Designing a minibinder against the methionine sulfoxide reductase MsrB

The surface that the binder covers on bacterial peptide methionine sulfoxide reductase MsrB is built mostly from loops, with contributions from strands and a helix. It presents several aromatic side chains among polar and charged groups. The binder is a 70-residue miniprotein that meets this surface with two helices.

Target sequence: MTDVKKTDAEWREELTPEQYAVCRCGGTEAPFTGEYWDTKTPGTYHCAGCGAPLFSSDTKYESGSGWPSFWDAIDENAVAEKTDTSHGMVRTEILCAKCDSHLGHVFPDGPQPTGFRYCTNSASLKLEPHDK

Starting binder sequence: REELKRKFREFMLKEAKDPALKGYPELEKFLNEYVKSEEDRLIARLMFGEAMMLFHDGVMQIIKEFEKRV

Co-folded model of the target and the binder:
């Protein structure tokens, strides 16, 4: 399961209201408003909640959706998946495997090589630039 | 024909941006005028975000279905 144990009070203290609502409560930021939907800076995207590495900029691509989109996770253990049946739909929720923070959803409409689109909220991510 | 699939996809994706790009400024105007609580403003923005994600997913499903049929 997760390695991170924090109380709700600790999460609320450490996260902004938007980060908390997205990461801990499953909210979705408005498209085209987040920090990272059009970012092209090389680097590693970490979990805003616990700092775990989640995505590489190498897999980031322009999906046109208005949310940060990746065609793969940084490794096979970084991102957990959970079936989401809300709103009468069946989607696959993605979460940080270390702390269970909500990241967004993964869809099977992505580009090669994986065919997947990891659709994330900027509020769940923190970019560590690779300034090479 | 593959060109038709590409044109339809481009058209649908272009049009699918409008509710978000045009709607979000109108939401902010409404919130500024009528909603006094910052907590309620945040909730409204997140509900807008969820609605737009569901809309986008629906658009992608329609594109996929079109591409299968032609």
């Amino acid at each position: 399961m997760t390695d991170v144990k924090k109380t709700d009070a600790e999460w609320r203290e450490e996260l902004t209201p938007e980060q908390y609502a997205v990461c801990r409560c499953g909210g979705t930021e408005a498209p085209f408003t987040g920090e990272y939907w059009d970012t092209k800076t090389p680097g590693t995207y970490h979990c805003a909640g616990c700092g775990a590495p989640l995505f590489s900029s190498d897999t980031k691509y322009e999906s046109g959706s208005g949310w940060p989109s990746f065609w793969d996770a940084i490794d096979e253990n970084a991102v957990a998946e959970k079936t989401d049946t809300s709103h009468g739909m069946v989607r696959t929720e993605i979460l940080c495997a270390k702390c269970d923070s909500h990241l967004g959803h993964v869809f099977p409409d992505g580009p090669q090589p994986t065919g997947f689109r990891y659709c994330t909220n900027s509020a769940s991510l923190k970019l560590e630039p690779h300034d090479k | 024909r593959e060109e038709l699939k590409r044109k339809f996809r481009e058209f649908m994706l272009k049009e699918a941006k409008d509710p978000a790009l045009k709607g979000y400024p109108e939401l902010e105007k409404f919130l500024n005028e009528y909603v006094k609580s910052e907590e309620d403003r945040l909730i409204a923005r997140l509900m807008f975000g969820e609605a737009m994600m569901l809309f986008h997913d629906g658009v992608m499903q329609i594109i996929k279905e079109f591409e299968k049929r032609v």

All structures and binding effects described here are predicted by computation, and none has been measured. Each step edits the current lead, the best design up to that point, and is compared with it.

Step 1. With M53->Y, the design ranks better and becomes the current lead. The methionine, on the binder's second helix, rests against target T28 and W67. Tyrosine keeps both, reaches target H105, F107 and C119, and hydrogen-bonds to the backbone of H105 and C119. The ring probably fills this aromatic recess more completely while presenting its hydroxyl to the main chain.

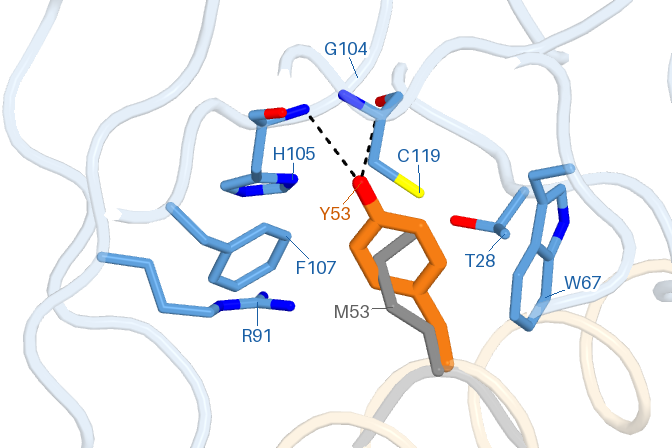
M53->Y, with the old side chain in gray, the new one in orange and target residues, including W67, H105, F107 and C119, in blue. The close-ups each come from a single predicted structure, whose polar contacts are dashed; a bond that most other predictions lack is treated as absent in the text.

Step 2. The predicted effect of A16->Y + P25->A + H56->F is positive, and all three edits are kept. On the first helix, alanine 16 has no stable contact, whereas tyrosine lies against target F32 and S65 and hydrogen-bonds to the S65 backbone. On the second, histidine 56 meets target S65 and W67, while phenylalanine meets G64, S65 and R117. Binder position 25 engages the target in neither form. The new rings plausibly help by covering the same loop, though no edit is isolated.

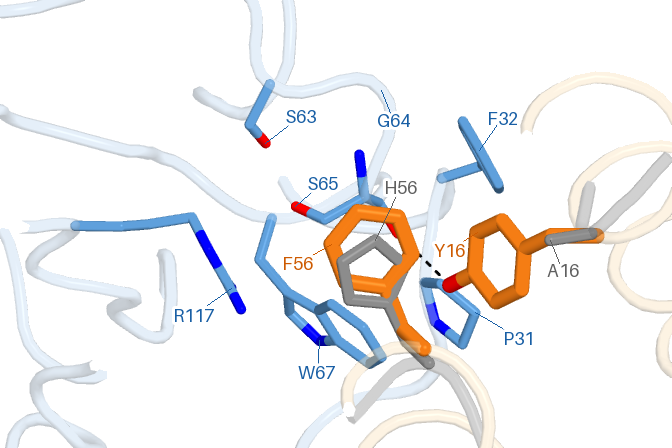
H56->F and A16->Y beside target F32, G64, S65, W67 and R117.

Step 3. Y16->S + Y53->M + K68->R ranks worse and is set aside. Serine 16 loses the hold on target F32 and S65. Methionine 53 still reaches target T28, W67, H105 and F107, but gives up C119 and the backbone hydrogen bonds. Binder position 68 has no lasting contact before or after, so the loss of one or both tyrosines is the likelier cause.

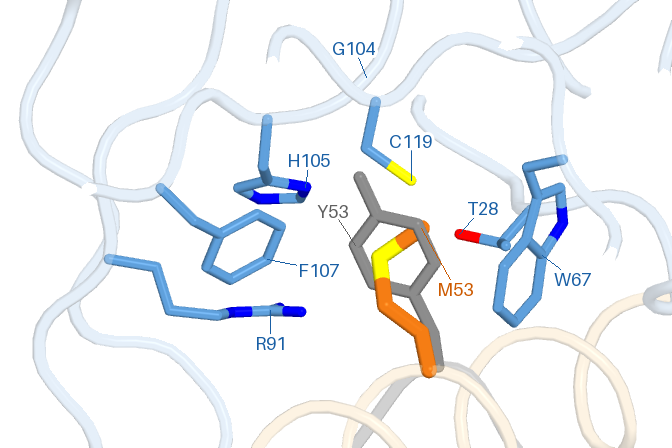
Y53->M among target T28, W67, H105, F107 and C119.

Step 4. F48->I has a strongly negative predicted effect, so the phenylalanine stays. From the second helix its ring lies against target P31, whereas isoleucine finds no consistent partner. Aromatic faces pair well with proline rings, and the shorter, branched side chain presumably cannot span the gap. This contact alone may not explain so large a drop.

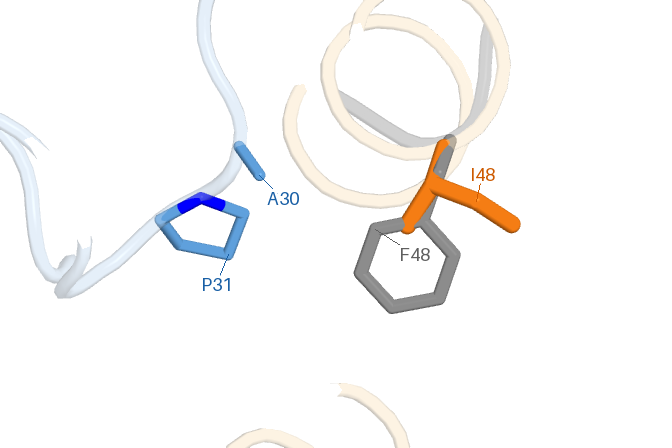
F48->I next to target A30 and P31.

Step 5. The design carrying K17->Q + L54->V ranks better and takes over as the current lead. Glutamine 17, on the first helix, retains the lysine's contact with target F32 and adds a hydrogen bond to the backbone of target G64. On the second helix, leucine 54 touches target H87 and M89, and valine only M89. The added bond is an attractive explanation, but the two contributions cannot be separated.

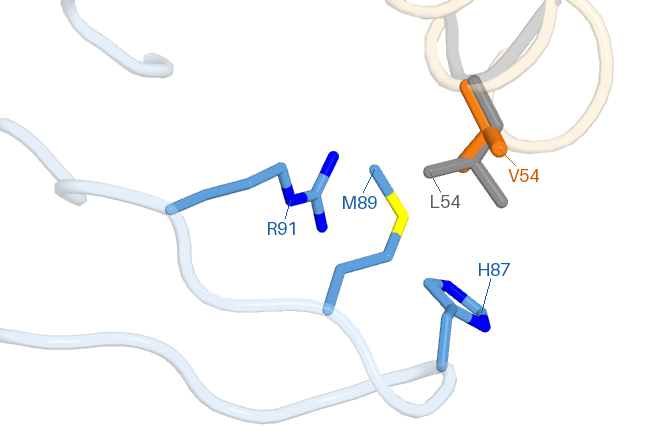
L54->V near target H87, M89 and R91.

Step 6. For L13->A the predicted effect is negative, and the edit is dropped. This first-helix leucine only grazes target S63. Alanine loses that touch, and binder K64 also parts from target D109. Such modest changes explain little, although the leucine may help to support its neighbours at the interface.

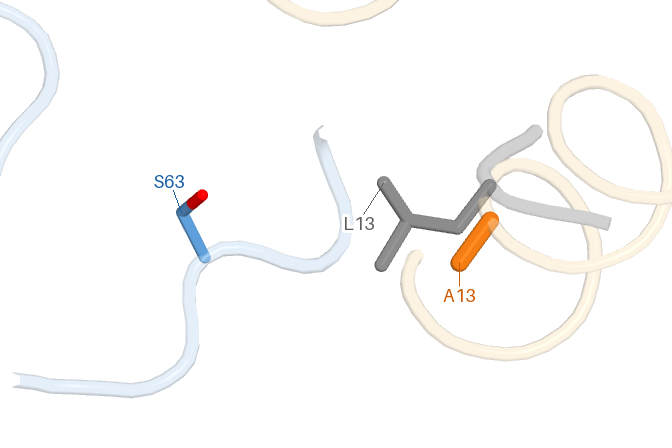
L13->A beside target S63.

Step 7. Y16->N + G49->V ranks far worse, leaving the current lead in place. The binder can no longer be placed reliably on the target, so its new contacts are unknown. Beforehand, binder Y16 holds target F32 and S65, and G49 on the second helix skims target T28, E29, A30, P31 and W67. A valine probably has no room where the helix approaches so closely, though losing the tyrosine may contribute.

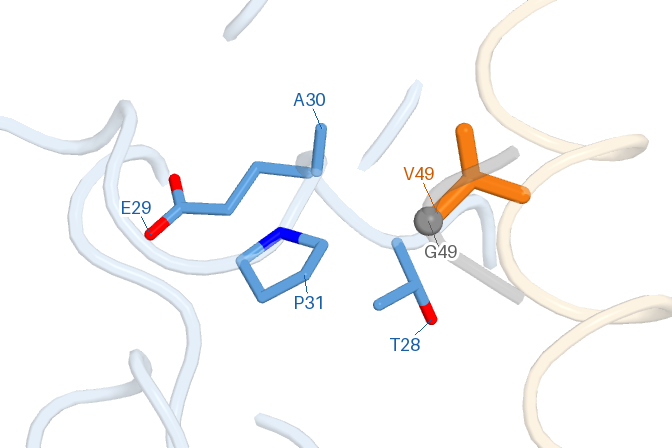
G49->V with target T28, E29, A30 and P31.

Step 8. K64->R leaves the ranking essentially unchanged, and the lysine is retained. Late in the second helix, it hydrogen-bonds to the backbone of target P108 and leans on D109. Arginine touches both but lacks that bond. Either long, positive side chain seems acceptable beside this acidic loop residue.

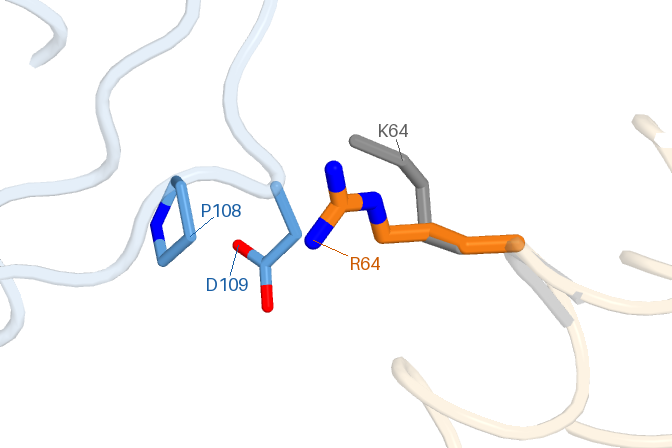
K64->R alongside target P108 and D109.

Step 9. After E50->L the design ranks worse and is not adopted. The glutamate, on the second helix, hydrogen-bonds to target T28 and H87 and forms a salt bridge with target R91. Leucine keeps only a simple contact with H87. Nearby, binder Y53 gains interactions with target R91 and H105 but loses its bond to the C119 backbone. This polar patch appears to need a partner that accepts hydrogen bonds and offsets the arginine's charge.

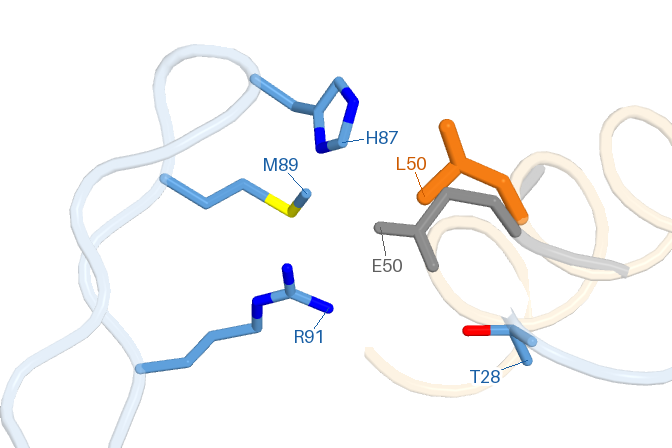
E50->L facing target T28, H87, M89 and R91.

Step 10. The predicted effect of G49->L + E50->S + D57->A is strongly negative, and none of the edits is kept. No dependable arrangement of the complex emerges. The edits remove the glutamate that pairs with target R91 and the aspartate that touches target F107, and they put bulk in place of the glycine. Any relief of repulsion between binder D57 and target D109 is evidently insufficient. The parallel with step 7 suggests crowding at binder position 49, although that position is never edited alone.

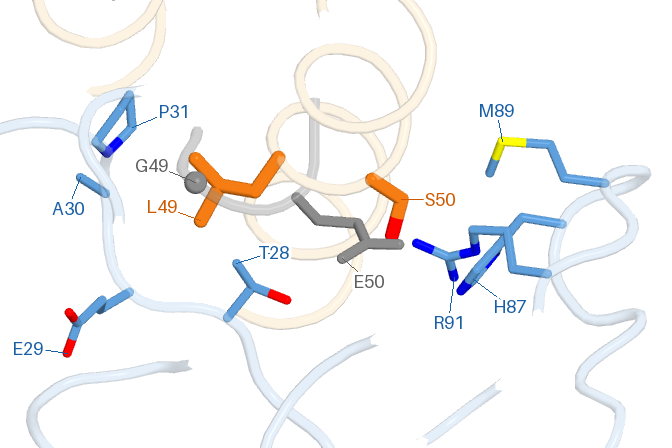
G49->L and E50->S with target T28 to P31, H87, M89 and R91.

Step 11. Y16->F + E50->N + M60->K ranks far worse and is discarded. Lacking the hydroxyl, phenylalanine 16 no longer settles against target F32 and S65. Asparagine 50 bonds to target H87 but loses T28 and R91. On the second helix, lysine 60 keeps the methionine's contact with target D109 and bonds to the S63 backbone, yet brings its positive charge up against target R117. Binder Q17 also loses its bond to target G64. Missing polar interactions and repulsion may share the blame.

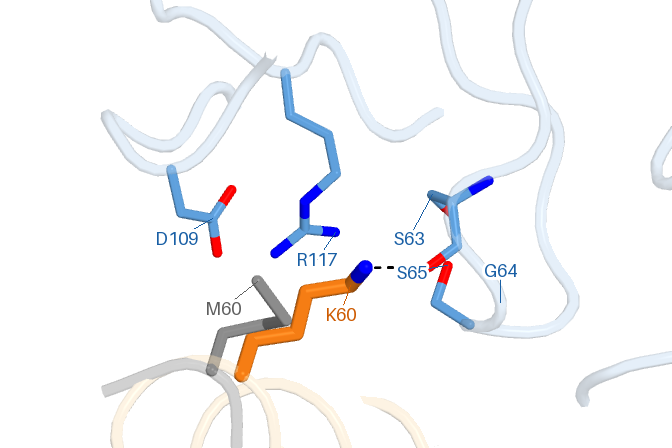
M60->K among target S63, G64, S65, D109 and R117.

Step 12. With L21->F + L42->M + E50->Q, the predicted effect is negative and the current lead stands. Binder position 21, on the first helix, still meets target F32, and position 42, on the second, still meets target P17 and E18. Glutamine 50 touches target H87 without the glutamate's hydrogen bonds or salt bridge. Because the two are similar in size, this points to the importance of charge, with the caveat that the other edits may also matter.

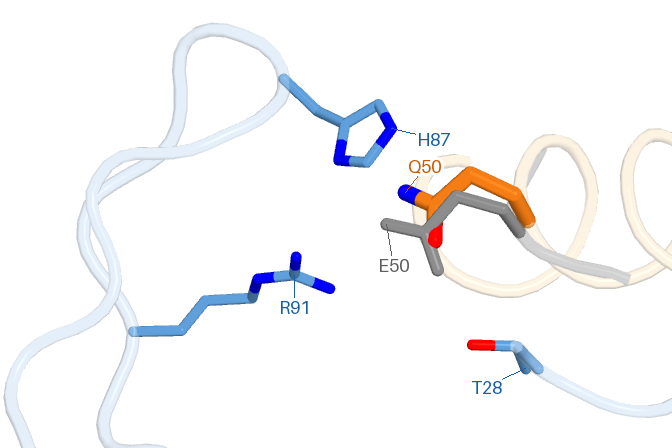
E50->Q near target T28, H87 and R91.

Step 13. A20->S + Y53->D + D57->E gives a design that ranks far worse and goes no further. Binder positions 20 and 57 keep their respective contacts with target F32 and F107. Aspartate 53 touches target W67 and gains a salt bridge with R91, but abandons T28, H105, F107 and C119. A short, charged group is probably a poor exchange for a ring in this aromatic recess.

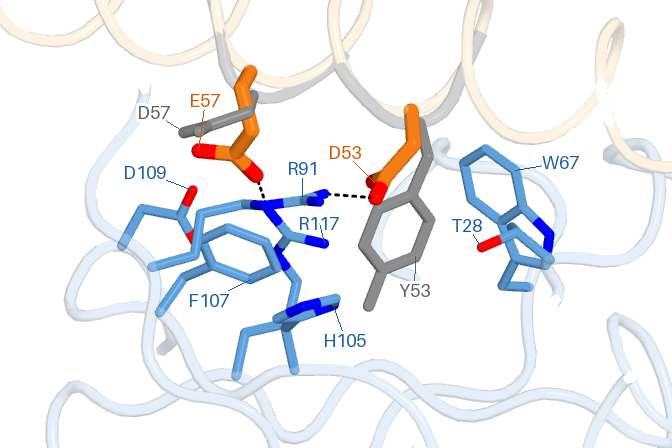
Y53->D and D57->E with target W67, R91, H105, F107 and D109.

Step 14. A strongly negative predicted effect follows Y16->S + Y53->K + K64->R, and the current lead is unchanged. Serine 16 again lets go of target F32 and S65. Lysine 53 touches target T28 and W67 and bonds to H105, but loses F107 and C119. Its charge sits near target R91, whose salt bridge with binder E50 disappears. Arginine 64 gains a salt bridge with target D109 while approaching the like charge of R117. Since that edit is neutral alone, the tyrosine replacements are the stronger suspects.

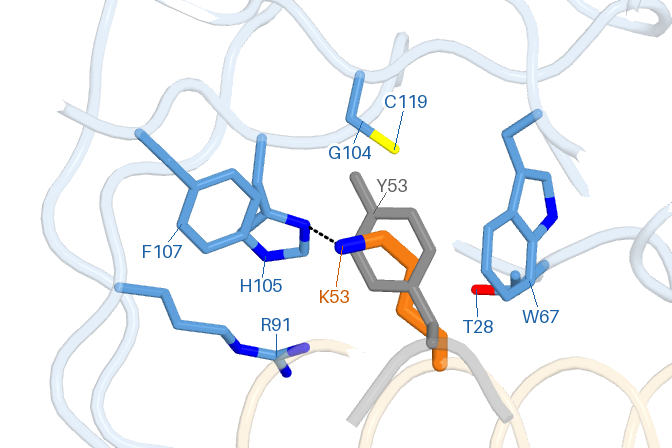
Y53->K among target T28, W67, R91, H105 and F107.

Step 15. R45->L + V54->P ranks far worse and is not carried forward. Binder position 45, on the second helix, brushes target T28 and A30 with either side chain. Proline 54 loses the valine's contact with target M89, while binder E50 separates from target H87 and binder Y53 loses its bond to the H105 backbone. Proline lacks the amide hydrogen that a helix relies on, so local distortion is a reasonable inference, though the arginine's removal may count too.

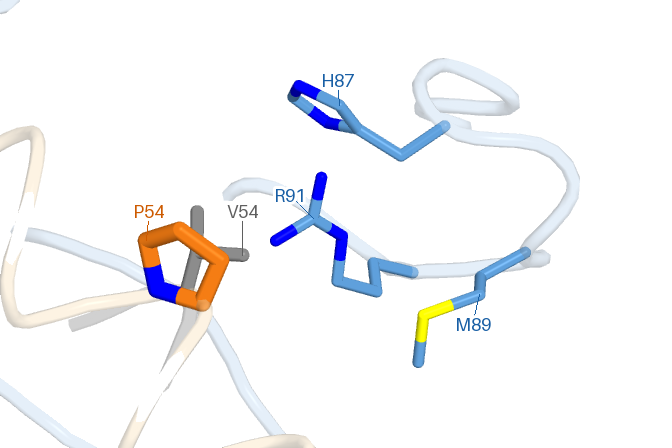
V54->P beside target H87, M89 and R91.

Step 16. The predicted effect of L46->Y is negative, so leucine remains. From the second helix, it makes only glancing contact with target A21, V22, T28 and E29. Tyrosine presses against these and G27 and hydrogen-bonds to the backbone of target E18, while binder L42 loses its contact with E18. The richer contacts do not explain the outcome; perhaps the ring is too bulky for the helix to seat well.

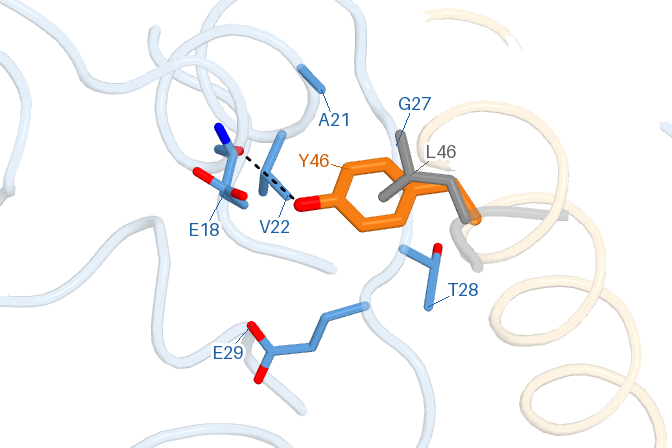
L46->Y with target E18, A21, V22, G27, T28 and E29.

The best design overall is the one reached in step 5. It carries A16->Y + K17->Q + P25->A + M53->Y + L54->V + H56->F, ranks far better than the starting binder, and has a confidently predicted interface.

Final binder sequence: REELKRKFREFMLKEYQDPALKGYAELEKFLNEYVKSEEDRLIARLMFGEAMYVFFDGVMQIIKEFEKRV

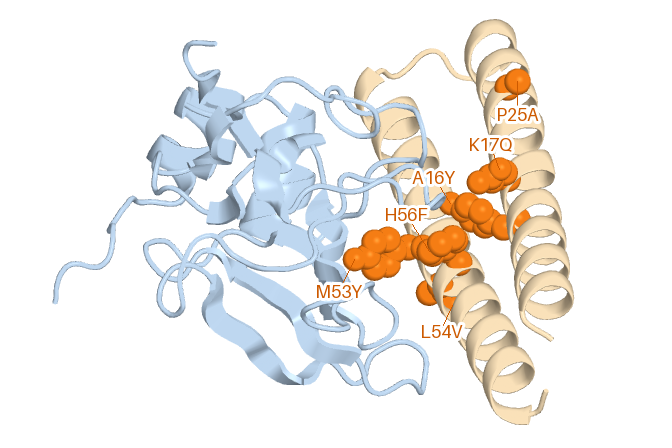
The final complex, with the target in pale blue, the binder in pale orange and side chains that differ from the start as orange spheres.

Against this surface, the predictions favor aromatic side chains combined with hydrogen bonds to the target's backbone. The clearest preferences, each supported by a single edit, lie on the binder's second helix: tyrosine at 53 for the recess around target W67, H105, F107 and C119, phenylalanine at 48 against target P31, and glutamate at 50 for target T28, H87 and R91. Combined edits also support binder Y16, Q17 and F56 around target F32, G64 and S65. Leucine is preferred to alanine at binder position 13 and to tyrosine at 46, valine is accommodated at 54, and lysine and arginine serve about equally at 64.

The predictions disfavor an uncharged residue at binder position 50. With less certainty, because the edits come in groups, they also argue against a charge of either sign at 53, replacing the tyrosine at 16, lysine at 60 beside target R117, proline at 54 within the helix, and a bulky side chain in place of the glycine at 49.